# Editing a minibinder against a Bryopsida DUF1579 domain-containing protein

Target, a DUF1579 domain-containing protein from Bryopsida (possibly one domain of it): MGCNCSKTPPPEEFRKAVGTWRGTNSEGATVTFVLFSEGSFYYARESGSTKVSYQGPINKWSGGNFDSKPCCFCSWHFELDKPVDGPDGLTMEVNGVRLNYAGIPSVIA

Starting minibinder, 71 residues: NTLYIDIKKKGVLLYRFVISPNKDGTFEVVTYDGNGKEIDRKTLSKKQAKRFVAAVERKYAKNYLFSMRPQ

Folding the sequences together gives this model.
Amino acid sequence: MGCNCSKTPPPEEFRKAVGTWRGTNSEGATVTFVLFSEGSFYYARESGSTKVSYQGPINKWSGGNFDSKPCCFCSWHFELDKPVDGPDGLTMEVNGVRLNYAGIPSVIA
Amino acid sequence: NTLYIDIKKKGVLLYRFVISPNKDGTFEVVTYDGNGKEIDRKTLSKKQAKRFVAAVERKYAKNYLFSMRPQ
Repeated sequence: MGCNCSKTPPPEEFRKAVGTWRGTNSEGATVTFVLFSEGSFYYARESGSTKVSYQGPINKWSGGNFDSKPCCFCSWHFELDKPVDGPDGLTMEVNGVRLNYAGIPSVIA
Repeated sequence: NTLYIDIKKKGVLLYRFVISPNKDGTFEVVTYDGNGKEIDRKTLSKKQAKRFVAAVERKYAKNYLFSMRPQ
């Protein structure tokens, strides 16, 4: 099968994961994750004057885990836990990094 | 679909790599400079294209603004 551009919306139990999420990883880099309701994502890591960012469709969900194939030879995997309320608002882990809810889905260039 | 990789520094685009599938299963890899001028063009196998993207990511991810996105 060739490349797949179709987007798969998040499963119902992860509807609260739709949004913008931000936090700091163990190395001090700022992590931003954005989940869109139609089944696409943005992920970025920033440190100093450098930034690495990725975005693409979500092709397949397995619980809170998803795969994205933006091209035939690229595959990205993300693991989300369910969002939980905490003393400082809603949080969610993305690939092991605890992030805070930061608003509706939005990507700042 | 087509994959776009942008390399920027201090807000200025330095390179754009555009990787497009061909009907024969190979990939056209086109490199543009910051002004949009084509400066290189290659036809790569799927395996070579994957290695090319990995090499670009390794070279530019640490000291630049690196983005990778589909069309």

The site had two parts. The binder's strand 5 and the preceding loop paired with a target strand through backbone hydrogen bonds to Lys51, Ser53 and Gln55. Nearby, a target loop presented Phe73 to a largely hydrophobic pocket between the binder's helix 1 and strands 1 to 3.

All structures and binding effects were computed rather than measured. Each design was made from the incumbent, the best sequence up to that point.

## 1. Leu3 to Ile and Glu57 to Val

Together, Leu3 to Ile and Glu57 to Val sharply decreased predicted affinity. Binder Leu3 had touched target Cys71 and Phe73, while Glu57 in helix 1 had hydrogen-bonded to target Tyr54. Valine cannot make that side-chain bond, but the variant had no reliable modelled pose, and neither edit could be blamed alone.

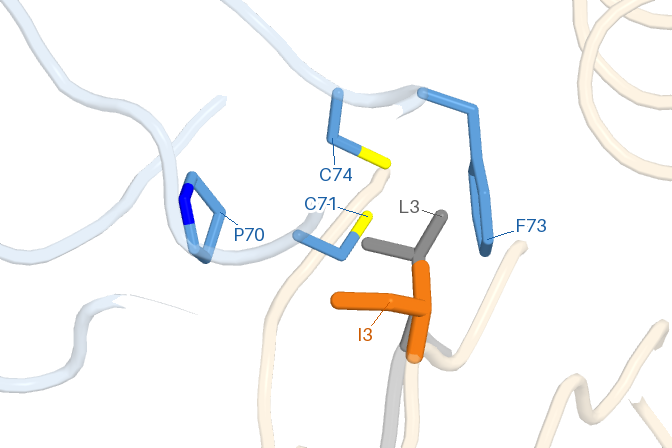
Leu3 to Ile, with the old side chain gray, the new one orange and target residues, including Cys71 and Phe73, blue. In every panel, a dashed line is a polar contact in that particular model; the description keeps to bonds found in a majority of the models.

## 2. Lys46 to Gln

Lys46 to Gln left predicted affinity about the same. From helix 1, lysine had lain against target Cys72 and Phe73. Glutamine kept only the Phe73 contact, suggesting that the positive charge was dispensable.

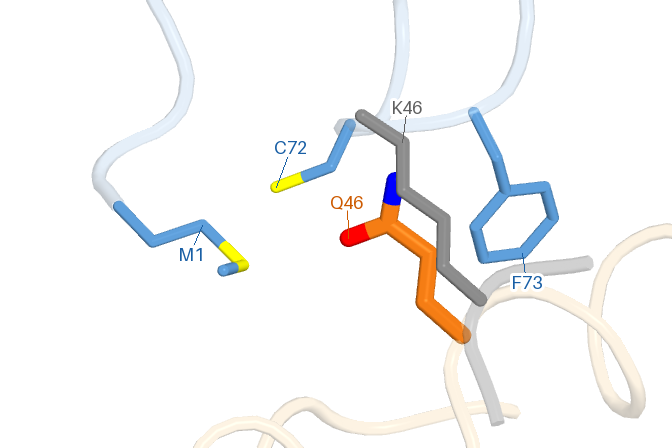
Lys46 to Gln beside target Cys72 and Phe73.

## 3. Phe27 to Leu

Predicted binding held steady with Phe27 to Leu. This strand 3 position still met target Phe73, although binder Lys50 no longer did. An aliphatic side chain apparently served as well as a ring here.

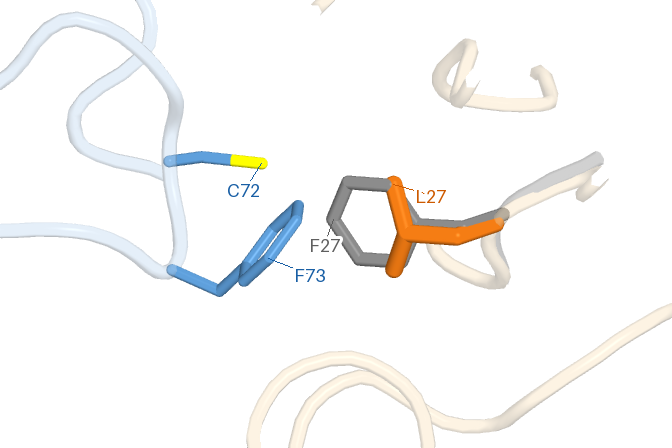
Phe27 to Leu, with target Cys72 and Phe73.

## 4. Tyr64 to Leu

Tyr64 to Leu was predicted to weaken binding greatly. The tyrosine, in the loop before strand 5, had formed a backbone hydrogen bond with target Lys51, and the variant could not be placed with confidence. Leucine has the same backbone groups, so that bond did not explain the loss.

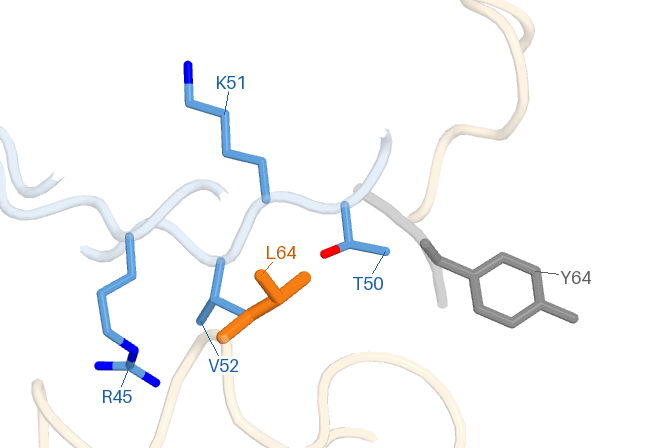
Tyr64 to Leu, overlaid on the earlier pose, near target Thr50, Lys51 and Val52.

## 5. Leu65 to Glu

Leu65 to Glu increased predicted affinity and gave a new incumbent. Both side chains at this strand 5 position rested against target Lys51, but glutamate's negative charge plausibly suited the lysine better. Binder Lys62 also gained a backbone hydrogen bond to target Thr50, while binder Asn1 left target Cys5.

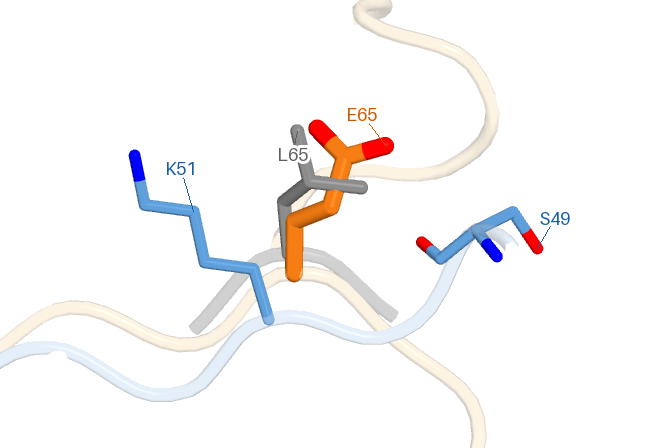
Leu65 to Glu beside target Ser49 and Lys51.

## 6. Asn1 to Gln

Asn1 to Gln made little difference to predicted binding. In the incumbent, the terminal asparagine had hydrogen-bonded to the backbone of target Pro70, whereas glutamine touched target Cys3. The bond from binder Lys62 to target Thr50 also disappeared, so neither bond seemed essential.

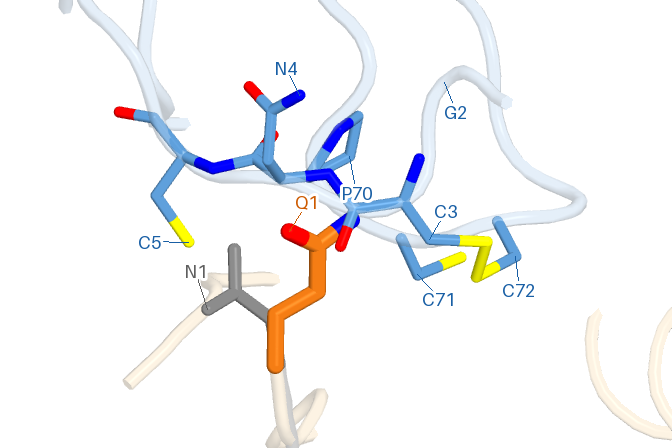
Asn1 to Gln near target Cys3, Cys5 and Pro70.

## 7. Ala49 to Val

Ala49 to Val was predicted to strengthen binding and was carried forward. Both residues contacted target Phe73 from helix 1, and the larger valine probably filled the pocket better. Elsewhere, binder Asn1 regained target Cys5, and binder Lys46 and Asn63 gained hydrogen bonds to the target's Cys72 backbone and Ser49, respectively. Binder Lys62 lost its bond to target Thr50.

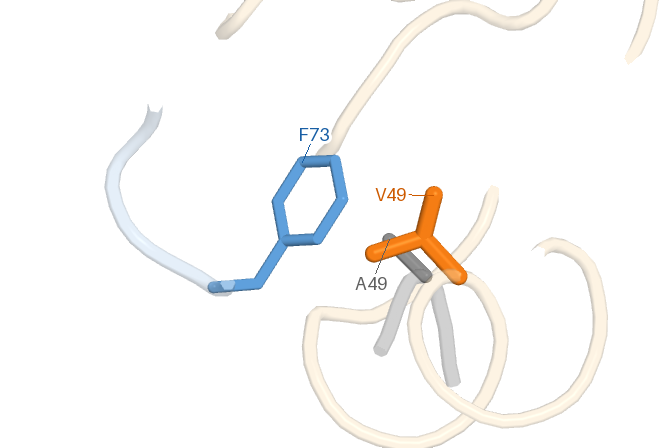
Ala49 to Val beside target Phe73.

## 8. Ser67 to Thr and Met68 to Val

With Ser67 to Thr and Met68 to Val, predicted affinity fell steeply. In strand 5, threonine turned a marginal contact with target Ser53 into a hydrogen bond, and valine kept methionine's backbone pairing and its contacts with target Tyr54 and Trp76. Binder Asn63, however, lost its bonds to target Ser49 and Thr50. That loss, or a poorer fit of the short valine, may have outweighed added packing elsewhere.

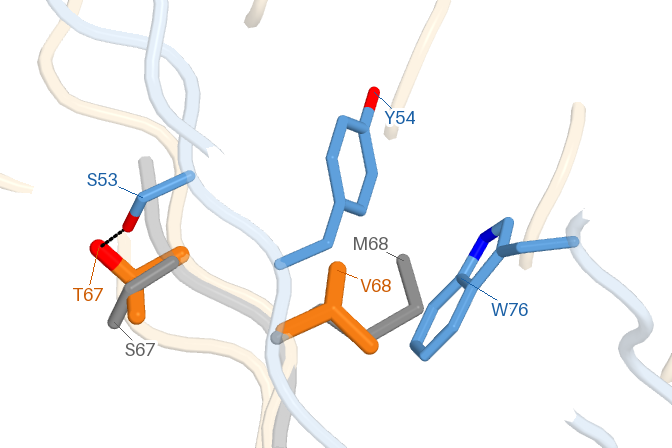
Ser67 to Thr and Met68 to Val, with target Ser53, Tyr54 and Trp76.

## 9. Lys62 to Leu

Lys62 to Leu was neutral for predicted affinity. Either side chain at this loop position only grazed target Thr50, consistent with a peripheral role.

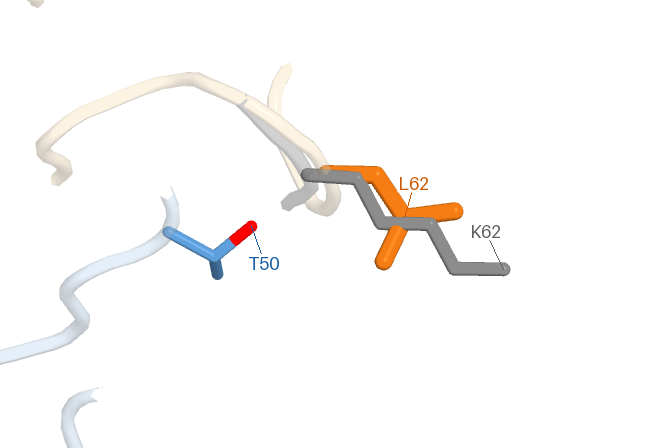
Lys62 to Leu near target Thr50.

## 10. Thr2 to Pro and Pro70 to Ala

The binder edits Thr2 to Pro and Pro70 to Ala increased predicted affinity, and both entered the incumbent. Loop position 2 had no lasting target contact before or after. In strand 5, alanine gave up target Gly56, still touched target Pro70 and added a backbone hydrogen bond with target Gln55. Alanine has the amide hydrogen that proline lacks, so longer strand pairing was a plausible cause, though the edits were not separated. The gain came despite lost hydrogen bonds at binder Asn1 and Lys46.

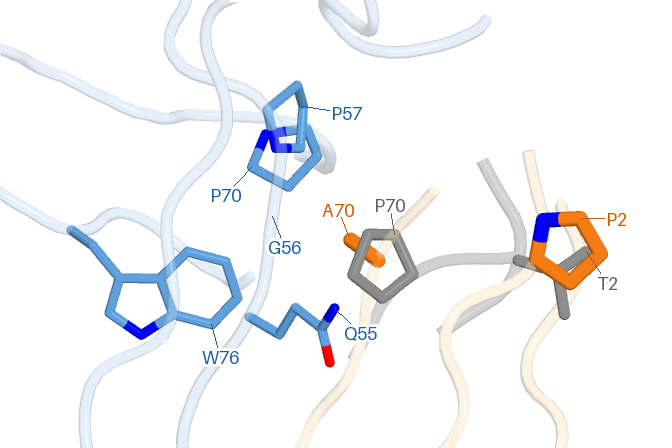
Binder Thr2 to Pro and Pro70 to Ala, with target Gln55, Gly56 and Pro70.

## 11. Glu65 to Asp

Glu65 to Asp caused a large decrease in predicted affinity. Aspartate hydrogen-bonded to the backbone of target Lys51 instead of packing against the residue. Binder Tyr64 lost its own backbone bond there, and binder Asn63 lost its bonds to target Ser49 and Thr50. The shorter acid may have competed with the strand pairing, so charge alone seemed insufficient.

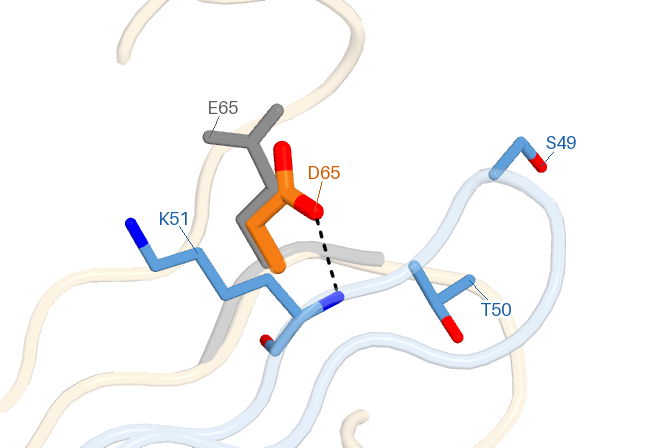
Glu65 to Asp beside target Ser49, Thr50 and Lys51.

## 12. Ser67 to Lys and Ala70 to Ile

Ser67 to Lys with Ala70 to Ile was predicted to weaken binding. Lysine only brushed target Ser53 and Gln55. Isoleucine retained alanine's backbone bond and its contact with target Pro70, and also reached target Cys71. These contacts offered no clear reason for the decline.

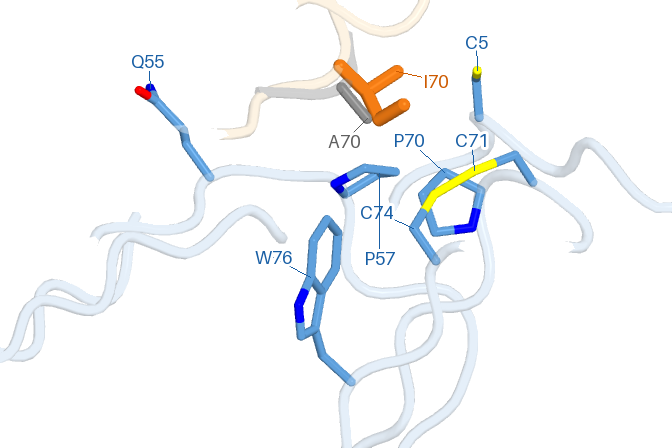
Ala70 to Ile near target Gln55, Pro70 and Cys71.

## 13. Lys46 to His

After Lys46 to His, predicted affinity was essentially unchanged. Histidine lay against target Cys72 as lysine had, again suggesting a tolerant helix position.

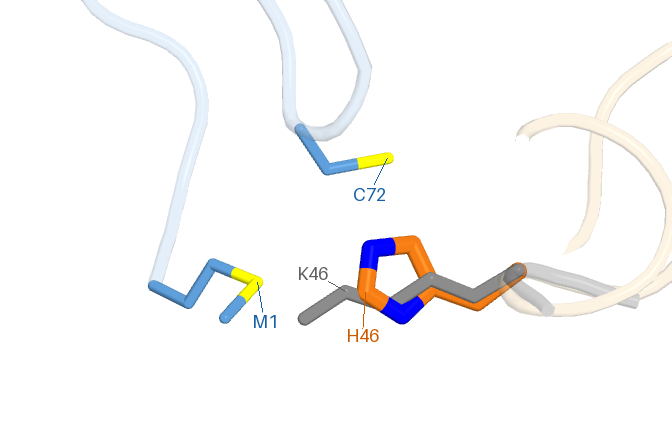
Lys46 to His, with target Met1 and Cys72.

## 14. Lys8 to Glu and Ala70 to Arg

Combining Lys8 to Glu with Ala70 to Arg greatly decreased predicted affinity. Position 8, in strand 1, lost a faint contact with target Ala109. Arginine kept the strand pairing, reached target Pro57 and hydrogen-bonded to the backbone of target Pro70. Despite these and other gains, binder Asn63 lost its bonds to target Ser49 and Thr50, and binder Arg69 left target Gln55. Either edit could have been responsible.

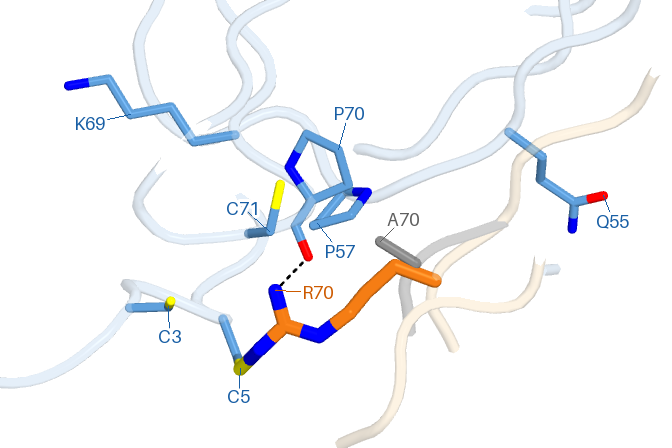
Ala70 to Arg near target Gln55, Pro57 and Pro70.

## 15. Tyr64 to Phe and Glu65 to Leu

Predicted binding weakened with Tyr64 to Phe and Glu65 to Leu. Phenylalanine kept the backbone bond with target Lys51, and leucine still packed against that lysine. Undoing the favorable edit of design 5 could account for the decline, leaving the role of the tyrosine hydroxyl unresolved.

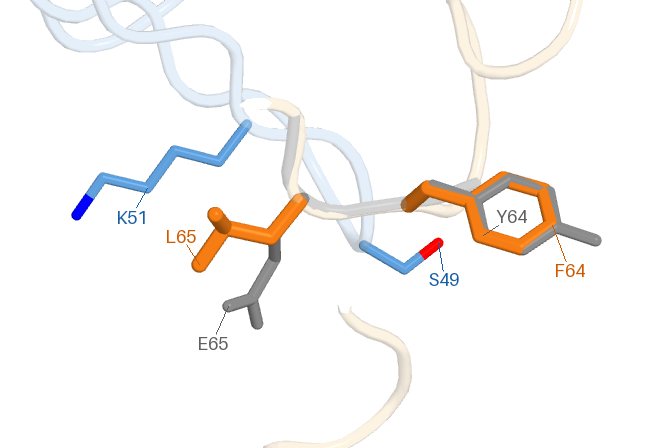
Tyr64 to Phe and Glu65 to Leu beside target Ser49 and Lys51.

## 16. Tyr64 to Gln

Tyr64 to Gln sharply lowered predicted affinity. The backbone bond with target Lys51 survived, but the pose shifted: binder Asn63 lost its bonds to target Ser49 and Thr50, and binder Met68 came off target Tyr54. Together with design 4, this suggested that an aromatic ring helped position the loop.

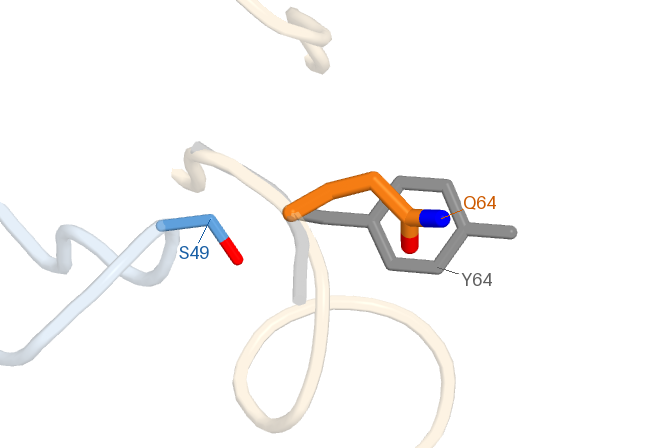
Tyr64 to Gln near target Ser49.

## 17. Met68 to Tyr

Met68 to Tyr was predicted to weaken binding severely. Tyrosine preserved the backbone pairing and the contacts with target Tyr54 and Trp76, but binder Glu57 lost its hydrogen bond to target Tyr54. Flexible methionine perhaps fitted against these aromatics better than a bulky ring or the valine of design 8.

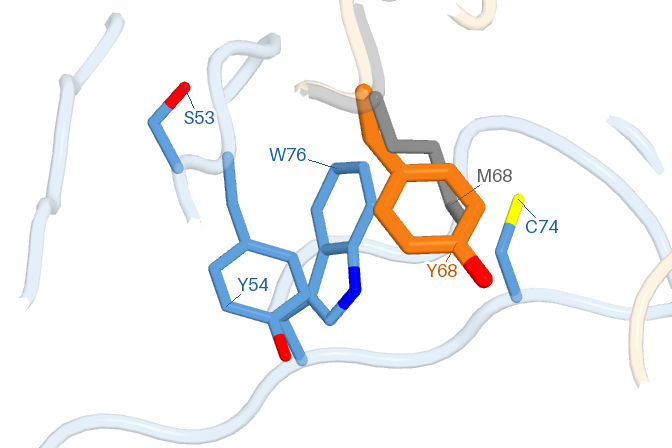
Met68 to Tyr beside target Tyr54 and Trp76.

## 18. Ser67 to Asp

Ser67 to Asp left predicted affinity about level, and the incumbent stood. Serine had only skimmed target Ser53, whereas aspartate hydrogen-bonded to target Ser53 and Gln55. The cost of removing water from the carboxylate may have offset those bonds.

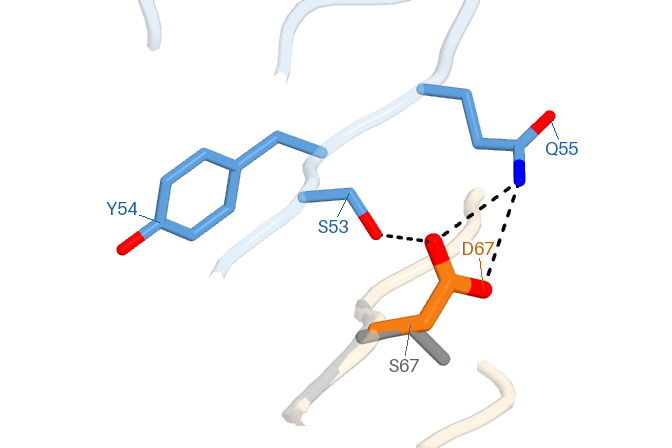
Ser67 to Asp, with target Ser53, Tyr54 and Gln55.

## What the predictions favored

Design 10 was the best overall, carrying Thr2 to Pro, Ala49 to Val, Leu65 to Glu and Pro70 to Ala. Its predicted affinity was far above the starting design's, and its interface was modelled with confidence.

Final sequence: NPLYIDIKKKGVLLYRFVISPNKDGTFEVVTYDGNGKEIDRKTLSKKQVKRFVAAVERKYAKNYEFSMRAQ

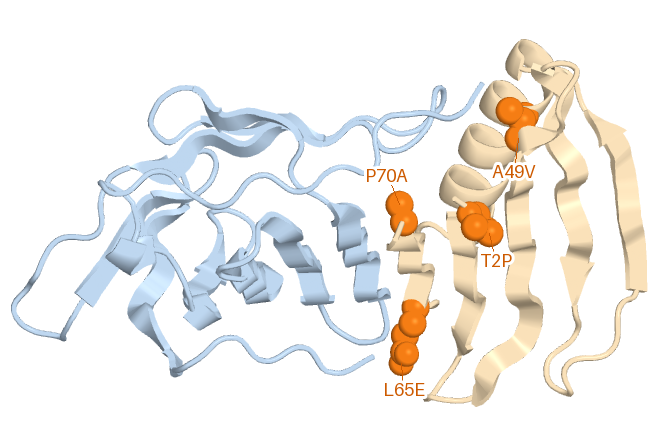
The final complex, with the target pale blue, the binder pale orange and side chains that differ from the start as orange spheres.

Around target Phe73, the predictions favored a hydrophobic pocket, lined by binder Leu3, Ile19, Phe27, Val49 and Val53, with Lys50 alongside. Valine was preferred to alanine at position 49, while position 27 also accepted leucine.

Along the target strand, they favored backbone pairing through binder positions 64, 66, 68 and 70. The preferred side chains were aromatic tyrosine at 64, glutamate at 65 beside target Lys51, and methionine at 68 against target Tyr54 and Trp76. Small alanine appeared best at 70, although that position was only edited alongside others. Binder positions 1, 46, 62 and 67 tolerated the single edits tried.

The predictions argued against leucine or glutamine at 64, aspartate at 65 and tyrosine at 68. Several large declines coincided with lost hydrogen bonds from binder Asn63 to target Ser49 and Thr50, or from binder Glu57 to target Tyr54, so preserving these appeared more useful than adding contacts elsewhere.